# Side-chain changes in a minibinder against an eL8/eL30/eS12/Gadd45 domain protein

The surface covered by the binder was a largely helical patch of leucines, glycines and alanines, bordered by arginines, a lysine and an aspartate. It belonged to the target, a ribosomal protein eL8/eL30/eS12/Gadd45 domain-containing protein from Gemmatimonadota. All structures and effects on binding described here were computed, and none was measured in a laboratory.

Target sequence: MSDGETLPPTLNEVMRRKVLGLVGLGARGRLVVIGVEQTKIAAQKGSLQLVLVAQDVSRHSLEKVVPVLRARKVEMVEWPSAAELGGAVGRDTTATIGIVDQALARGIRGAMAGATPAGDATRVSR

Starting binder, 91 residues: NVEELDIEEIYELDDAFESFLSFSEEEKREARRRLKRFLKRARRRYPNLLSENIRSLIDGIVEYIDNPEADDEELAILARIILAKLLKALQ

Predicted structure:
């Protein structure tokens, strides 16, 4: 996410392992949708609670889904890489993971909030 | 057919994992053992009431409980998720 001076809060490595572990087990229970097309469909149905968007993919890869996510006011977190997201769910890469389960989304948000440095992780293009 | 004692165990385990991070290490080990035992029993006892996704999630959590790298916060989150889904599936 973002440039070197005004980065949004960054996840530390401990938090990264926690979030990706939750995503991986969530995928085994179909608590998430994988990939841009499934994420767009879930957004249109209103079933998304949170979306992880790979920070290293082009805007062209995301052009069909990001406008829908914004229109539906779905929270997006641009983090981590496409390889890390894919690896968590048994693929080589994916540009998005959409969290559909409310309890899982709360857990992921909690893991991110608990590891975010207090106050001065200064903080997108988007 | 659902055993009433299994419904009671879901509620007791949910209470335990709500407070899990505040437990002593001995209490955490006992809660993990109870959860693992219960999840294995529920999977065996109710195959026709549990979807493939719930069964797969149970299997993943049972594996995770035994992982020495397992994180207590992650386990508490996952435990409460699977217990809520079991409660819904068994009622």
């Amino acid at each position: 996410m973002s440039d070197g001076e005004t980065l949004p809060p960054t996840l530390n490595e401990v938090m990264r392992r926690k979030v990706l572990g939750l995503v991986g087990l969530g995928a085994r229970g179909r608590l998430v949708v994988i990939g841009v097309e499934q994420t767009k469909i879930a957004a249109q149905k209103g079933s998304l609670q949170l979306v992880l968007v790979a920070q290293d993919v082009s805007r062209h890869s995301l052009e069909k889904v990001v406008p829908v996510l914004r229109a539906r006011k779905v929270e997006m977190v641009e983090w981590p890489s496409a390889a890390e997201l894919g690896g968590a769910v048994g693929r080589d890469t994916t540009a998005t993971i959409g969290i559909v389960d409310q309890a899982l989304a709360r857990g992921i948000r909690g893991a991110m909030a608990g590891a975010t440095p207090a106050g001065d992780a200064t903080r997108v293009s988007r | 057919n659902v055993e009433e004692l299994d419904i009671e165990e879901i509620y007791e385990l949910d209470d335990a994992f709500e407070s899990f991070l505040s437990f002593s290490e001995e209490e955490k080990r006992e809660a993990r053992r109870r959860l693992k035992r219960f999840l294995k029993r529920a999977r065996r006892r109710y195959p026709n009431l549990l979807s493939e996704n719930i069964r797969s999630l149970i299997d993943g959590i049972v594996e995770y409980i035994d992982n020495p790298e397992a994180d207590d916060e992650e386990l508490a989150i996952l435990a409460r998720i699977i217990l809520a889904k079991l409660l819904k599936a068994l009622q």

The binder faced the target with helices 3 and 4. Its Tyr64, Ile77, Leu78 and Ile81 covered the nonpolar patch, while its Glu63, Glu73 and Lys85 formed salt bridges with target Arg28, Lys18 and Asp101, respectively. Each round made one change to the template, the best binder up to that point, and was judged against it.

Round 1. Changing Leu78 to Ala left predicted binding essentially unaffected. In helix 4, the leucine had rested against target Leu22 and Leu25, whereas alanine only grazed Leu25. The contacts did not explain why this loss was tolerated. The template kept leucine.

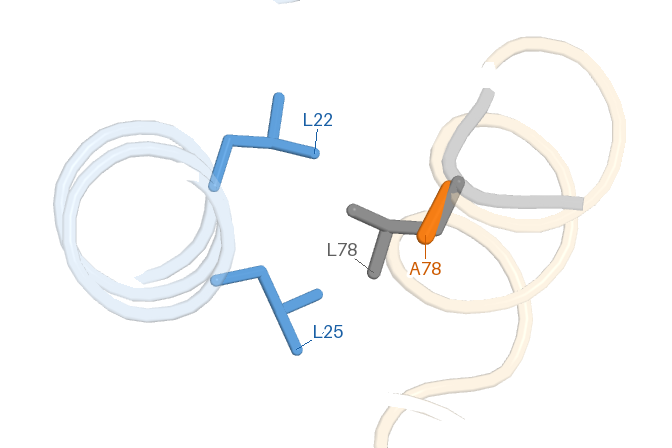
Binder Leu78 to Ala beside target Leu22 and Leu25, with the old side chain in gray, the new one in orange and target residues in blue. The close-ups each come from a single predicted structure, whose polar contacts are dashed; a bond that most other predictions lack is treated as absent in the text.

Round 2. For Asn53 to Tyr, the computed binding outlook was neutral. This helix 3 residue still lay against target Gly29 and Arg30 but lost its hydrogen bond to Arg30. Elsewhere in the binder, Ser56 rearranged its hydrogen bonding to target Arg28, Leu57 reached Gly29 and Lys85 left Leu31. Gains and losses may have balanced, and the change was not kept.

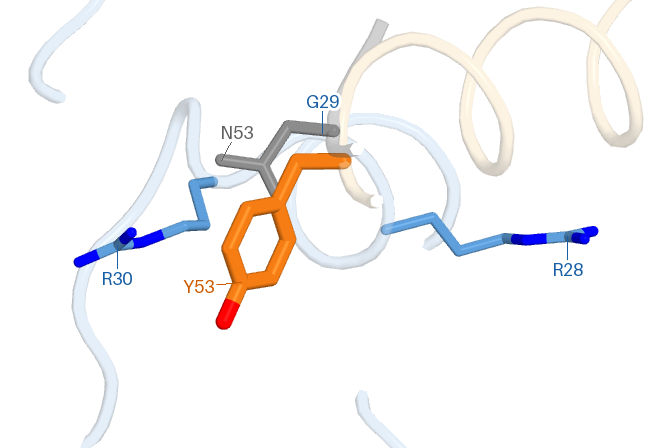
Binder Asn53 to Tyr, with target Arg28, Gly29 and Arg30.

Round 3. When Ile61 was changed to Lys, binding was predicted to weaken sharply. The isoleucine, in helix 3, had only brushed target Leu25, yet the variant could not be placed reliably on the target. Ile61 may support the binder's own core, where a buried charge would be costly. It was retained.

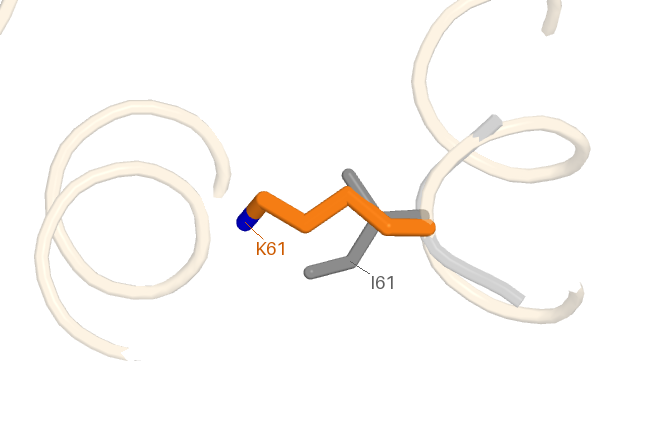
Binder Ile61 to Lys, laid onto the template's pose, with no target residue close enough to be drawn.

Round 4. The Ile81 to Tyr variant was expected to bind far less avidly than the template. From helix 4, isoleucine had nestled against target Ala103 and Leu104, while tyrosine yielded no dependable binding arrangement. The site appeared sensitive to side-chain shape, and the change was rejected.

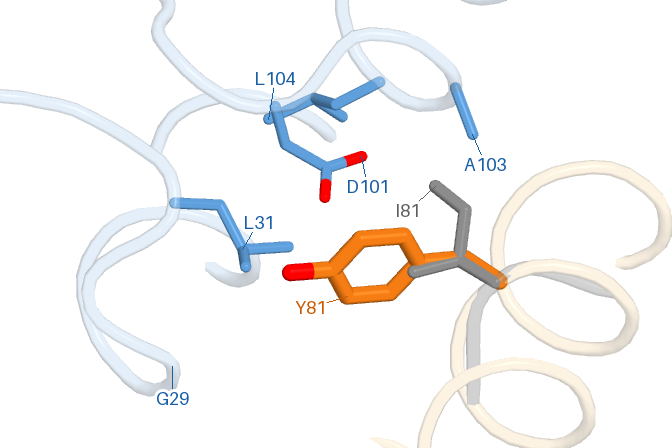
Binder Ile81 to Tyr, laid onto the template's pose, with target Gly29, Leu31, Asp101, Ala103 and Leu104.

Round 5. The net result of Asp71 to Trp was unchanged predicted binding. This loop residue kept its contact with target Lys18 and extended to Ala111. The binder also shifted, and its Leu57 met target Gly29. The added nonpolar contact brought no evident advantage, so aspartate stayed.

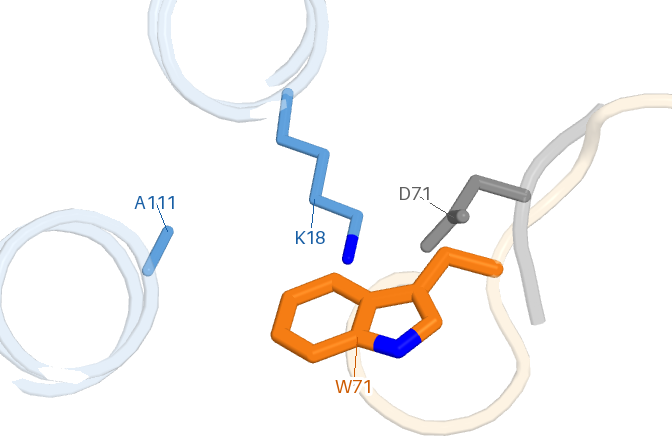
Binder Asp71 to Trp, with target Lys18 and Ala111.

Round 6. For Ser56 to Asn, the modelled binding outlook was positive. Serine, in helix 3, had formed a hydrogen bond to the backbone of target Arg28, whereas asparagine made only glancing contact with that residue. The contacts did not account for the gain. Asn56 entered the template.

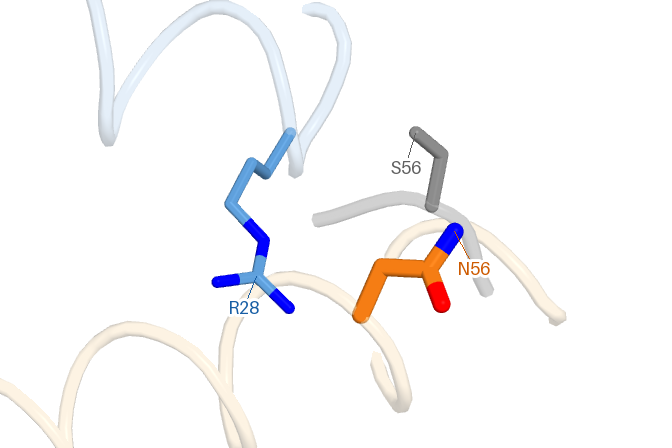
Binder Ser56 to Asn, with target Arg28.

Round 7. When Leu86 was changed to Ile, binding was predicted to improve greatly. Neither side chain made sustained contact with the target from this helix 4 position. The effect was presumably indirect, perhaps arising from how the differently branched side chain seated helix 4 within the binder. Ile86 was carried forward with Asn56.

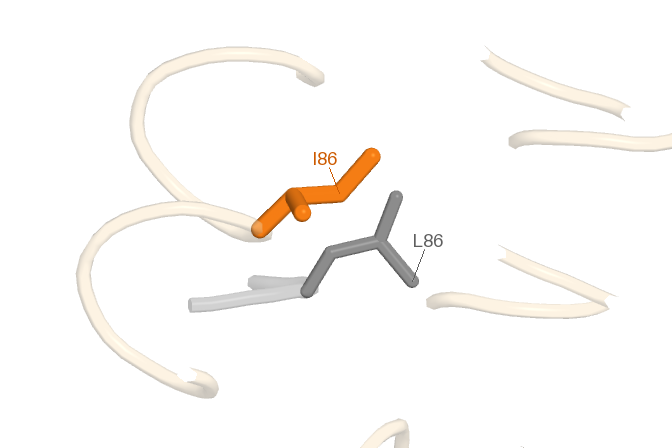
Binder Leu86 to Ile, with no target residue near enough to be shown.

Round 8. The Ile81 to Trp variant was predicted to bind much more weakly than the template. In place of isoleucine's fit against target Ala103 and Leu104, no well-defined complex emerged. As with tyrosine, a bulky ring probably had the wrong shape for the site. The change was discarded.

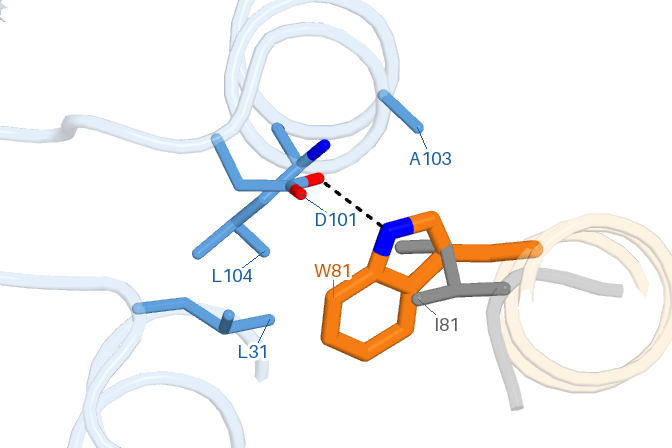
Binder Ile81 to Trp, with target Leu31, Asp101, Ala103 and Leu104.

Round 9. Changing Ile81 to Met gave much poorer computed binding. Methionine held on to target Ala103 but exchanged Leu104 for Leu31. The binder moved, and its Leu57 replaced its Tyr64 against target Leu25. Together with the aromatic variants, this suggested that nonpolar character was not enough and that isoleucine's compact, branched shape mattered. Ile81 remained.

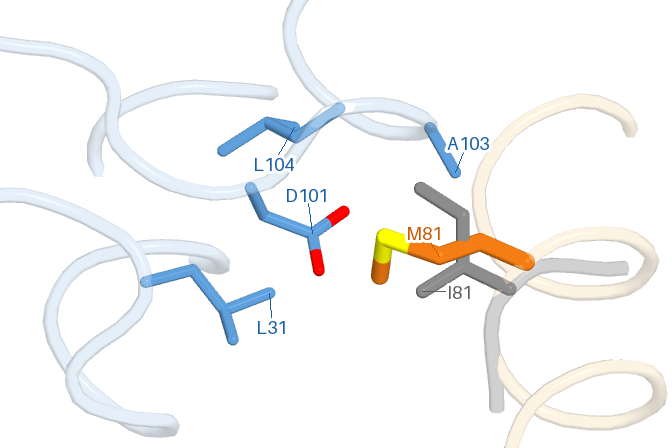
Binder Ile81 to Met, with target Leu31, Asp101, Ala103 and Leu104.

Round 10. For Leu78 to Val, the predicted binding outlook was negative. Valine kept contact with target Leu25 but lost Leu22. That loss alone was an unlikely cause, since alanine had also given up Leu22 without penalty, although on an earlier template. Valine branches next to the backbone, which may have suited this helical position poorly. It was not adopted.

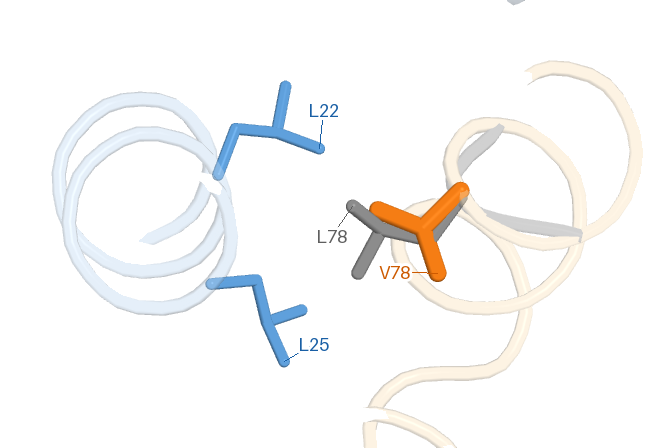
Binder Leu78 to Val, with the old binder laid onto the new pose beside target Leu22 and Leu25.

Round 11. When Leu78 was changed to Met, binding was expected to improve. Methionine covered target Leu22 and Leu25 as leucine had, and binder Leu57 gained contact with target Gly29. A long, unbranched side chain may have adapted better to these leucines and let the neighboring helix settle. Met78 joined Asn56 and Ile86 in the template.

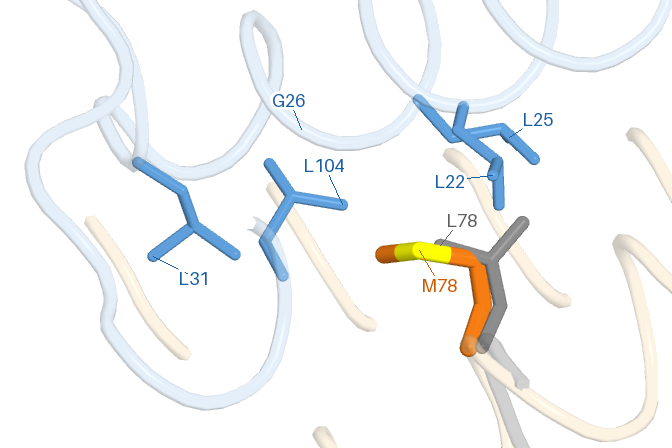
Binder Leu78 to Met, with target Leu22, Leu25, Gly26, Leu31 and Leu104.

Round 12. The Asn56 to Asp variant was predicted to bind about as well as the template. A marginal contact with target Arg28 gave way to a salt bridge with Arg30, which also formed a hydrogen bond with binder Asn53. Competition from water may have limited the value of these polar pairings. Asn56 was kept.

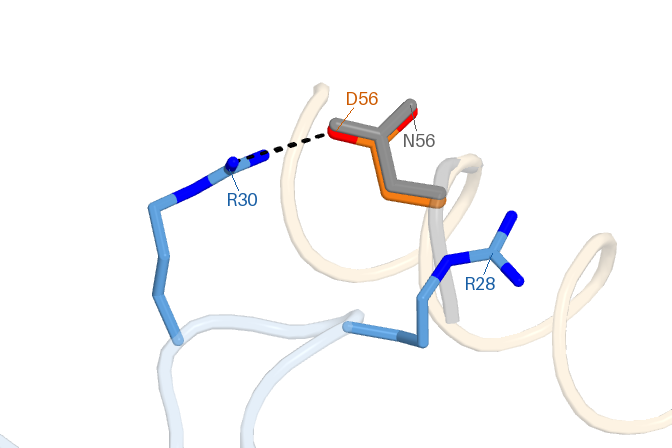
Binder Asn56 to Asp, with target Arg28 and Arg30.

Round 13. Changing Glu74 to Pro had no appreciable effect on modelled binding. Both residues lay against target Lys18, Gly21 and Leu22, while binder Asp71 moved from Lys18 into a salt bridge with target Arg17. Proline usually disrupts helices but was probably tolerated because it sat near the start of helix 4. The template was unchanged.

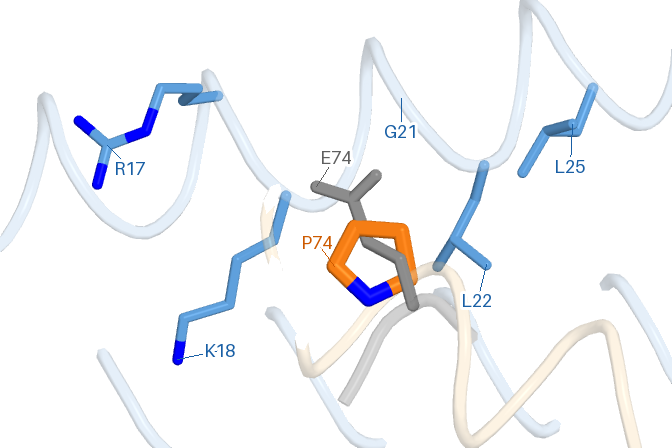
Binder Glu74 to Pro, with target Arg17, Lys18, Gly21, Leu22 and Leu25.

Round 14. For Tyr64 to Leu, the predicted binding outlook was neutral. The helix 3 tyrosine had leaned on target Leu25, which leucine scarcely reached, but binder Leu57 took up contact there and may have compensated. At target Lys18, binder Asp71 gained a salt bridge as Glu74 lost its packing. Tyr64 stayed.

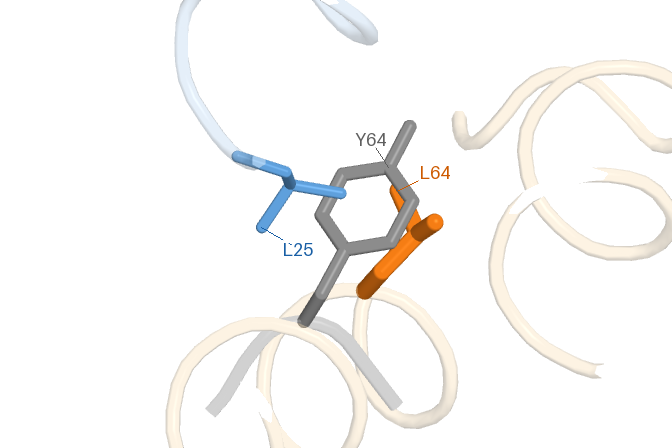
Binder Tyr64 to Leu, with target Leu25.

Round 15. When Asn53 was changed to Asp, binding was expected to stay about the same. Aspartate preserved the packing against target Gly29 and Arg30 and added a salt bridge to Arg30. As at binder position 56, pairing a charge with this arginine offered no clear benefit, and the change was set aside.

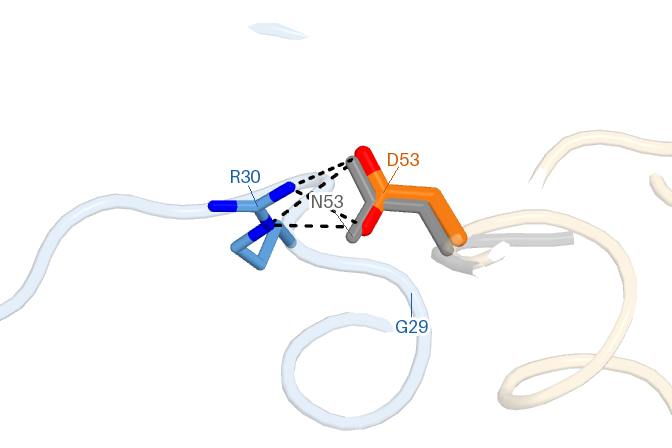
Binder Asn53 to Asp, with target Gly29 and Arg30.

Round 16. The Asn53 to Thr variant was predicted to bind less avidly than the template. Threonine still met target Gly29 but no longer lay against Arg30. Asparagine, tyrosine and aspartate had all reached both, suggesting that packing along the arginine mattered more than a polar bond to it. Asn53 was retained.

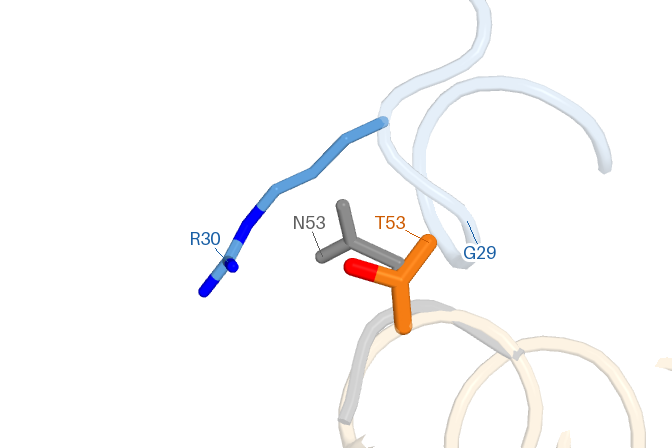
Binder Asn53 to Thr, with target Gly29 and Arg30.

Round 17. Overall, Asp59 to Glu left computed binding much as it was. Both acidic side chains only skimmed target Arg28 from helix 3, so the extra length created no new interaction. The template kept aspartate.

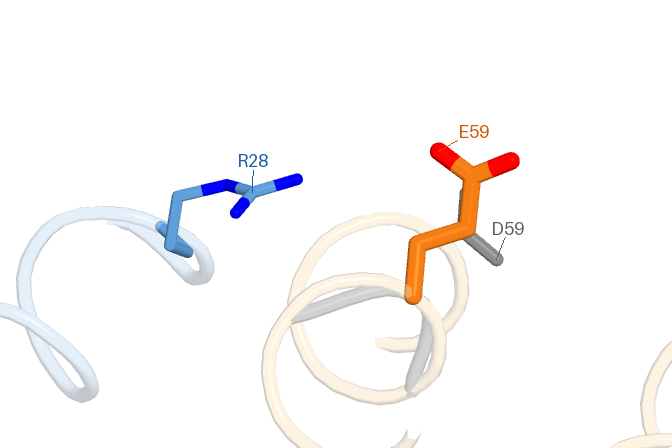
Binder Asp59 to Glu, with the old binder laid onto the new pose beside target Arg28.

Round 18. For Gly60 to Asn, the modelled binding outlook was negative. Glycine, in helix 3, had made only faint contact with target Leu25 and Arg28. Asparagine pressed against Arg28 and formed hydrogen bonds to it and to the Leu25 backbone. However, binder Glu63 lost its salt bridge with Arg28, and binder Leu57 moved from target Gly29 to Leu31. The added side chain may have displaced more useful interactions than it supplied, and Gly60 stayed.

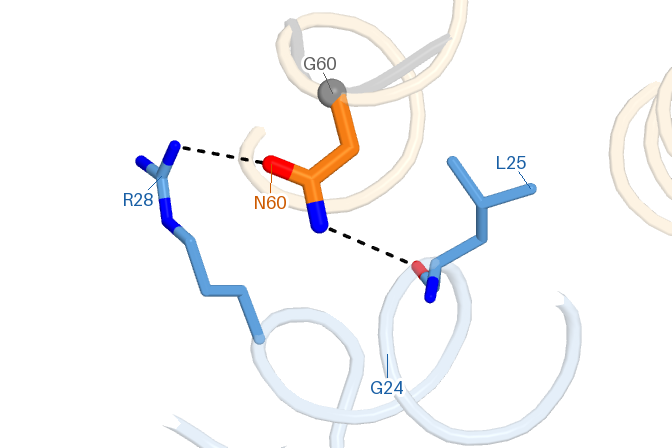
Binder Gly60 to Asn, with the old binder laid onto the new pose beside target Gly24, Leu25 and Arg28.

The best design overall was that of round 11, which combined Ser56 to Asn, Leu78 to Met and Leu86 to Ile. Its interface was modelled with confidence, and its predicted binding was far better than that of the starting binder.

Final sequence: NVEELDIEEIYELDDAFESFLSFSEEEKREARRRLKRFLKRARRRYPNLLSENIRNLIDGIVEYIDNPEADDEELAIMARIILAKILKALQ

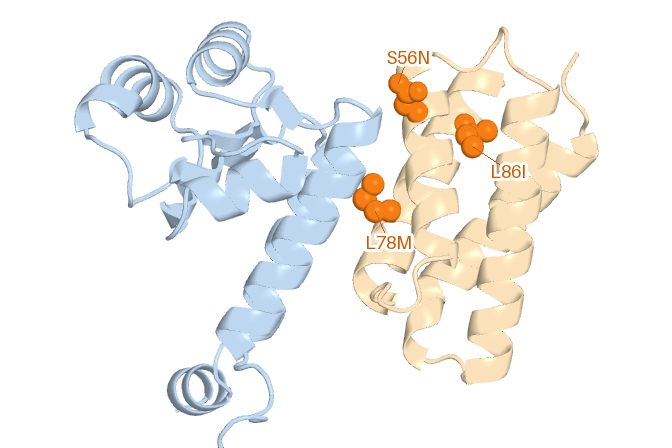
The final complex, with the target in pale blue, the binder in pale orange and the side chains that differ from the start as orange spheres.

The predictions favored a binder that covered the target's leucine patch with well-fitted nonpolar side chains. In helix 4, Ile77 lay on target Leu22 and Gly107, flexible Met78 on Leu22 and Leu25, and compact Ile81 on Ala103 and Leu104. In helix 3, Tyr64 met target Leu25, Leu57 met Gly29, and position 53 did best with a side chain that reached both Gly29 and Arg30. Around this patch, binder Glu63, Glu73 and Lys85 paired with target Arg28, Lys18 and Asp101, although none of these binder residues was varied. Asn56 and especially Ile86 were favored despite little or no direct contact.

The predictions disfavored aromatic residues or methionine at binder position 81, lysine at 61, valine at 78, threonine at 53 and asparagine in place of Gly60. Extra salt bridges to the target's basic border brought no predicted gain, so side-chain shape, at the nonpolar patch and probably within the binder itself, appeared to matter more than added polar contacts.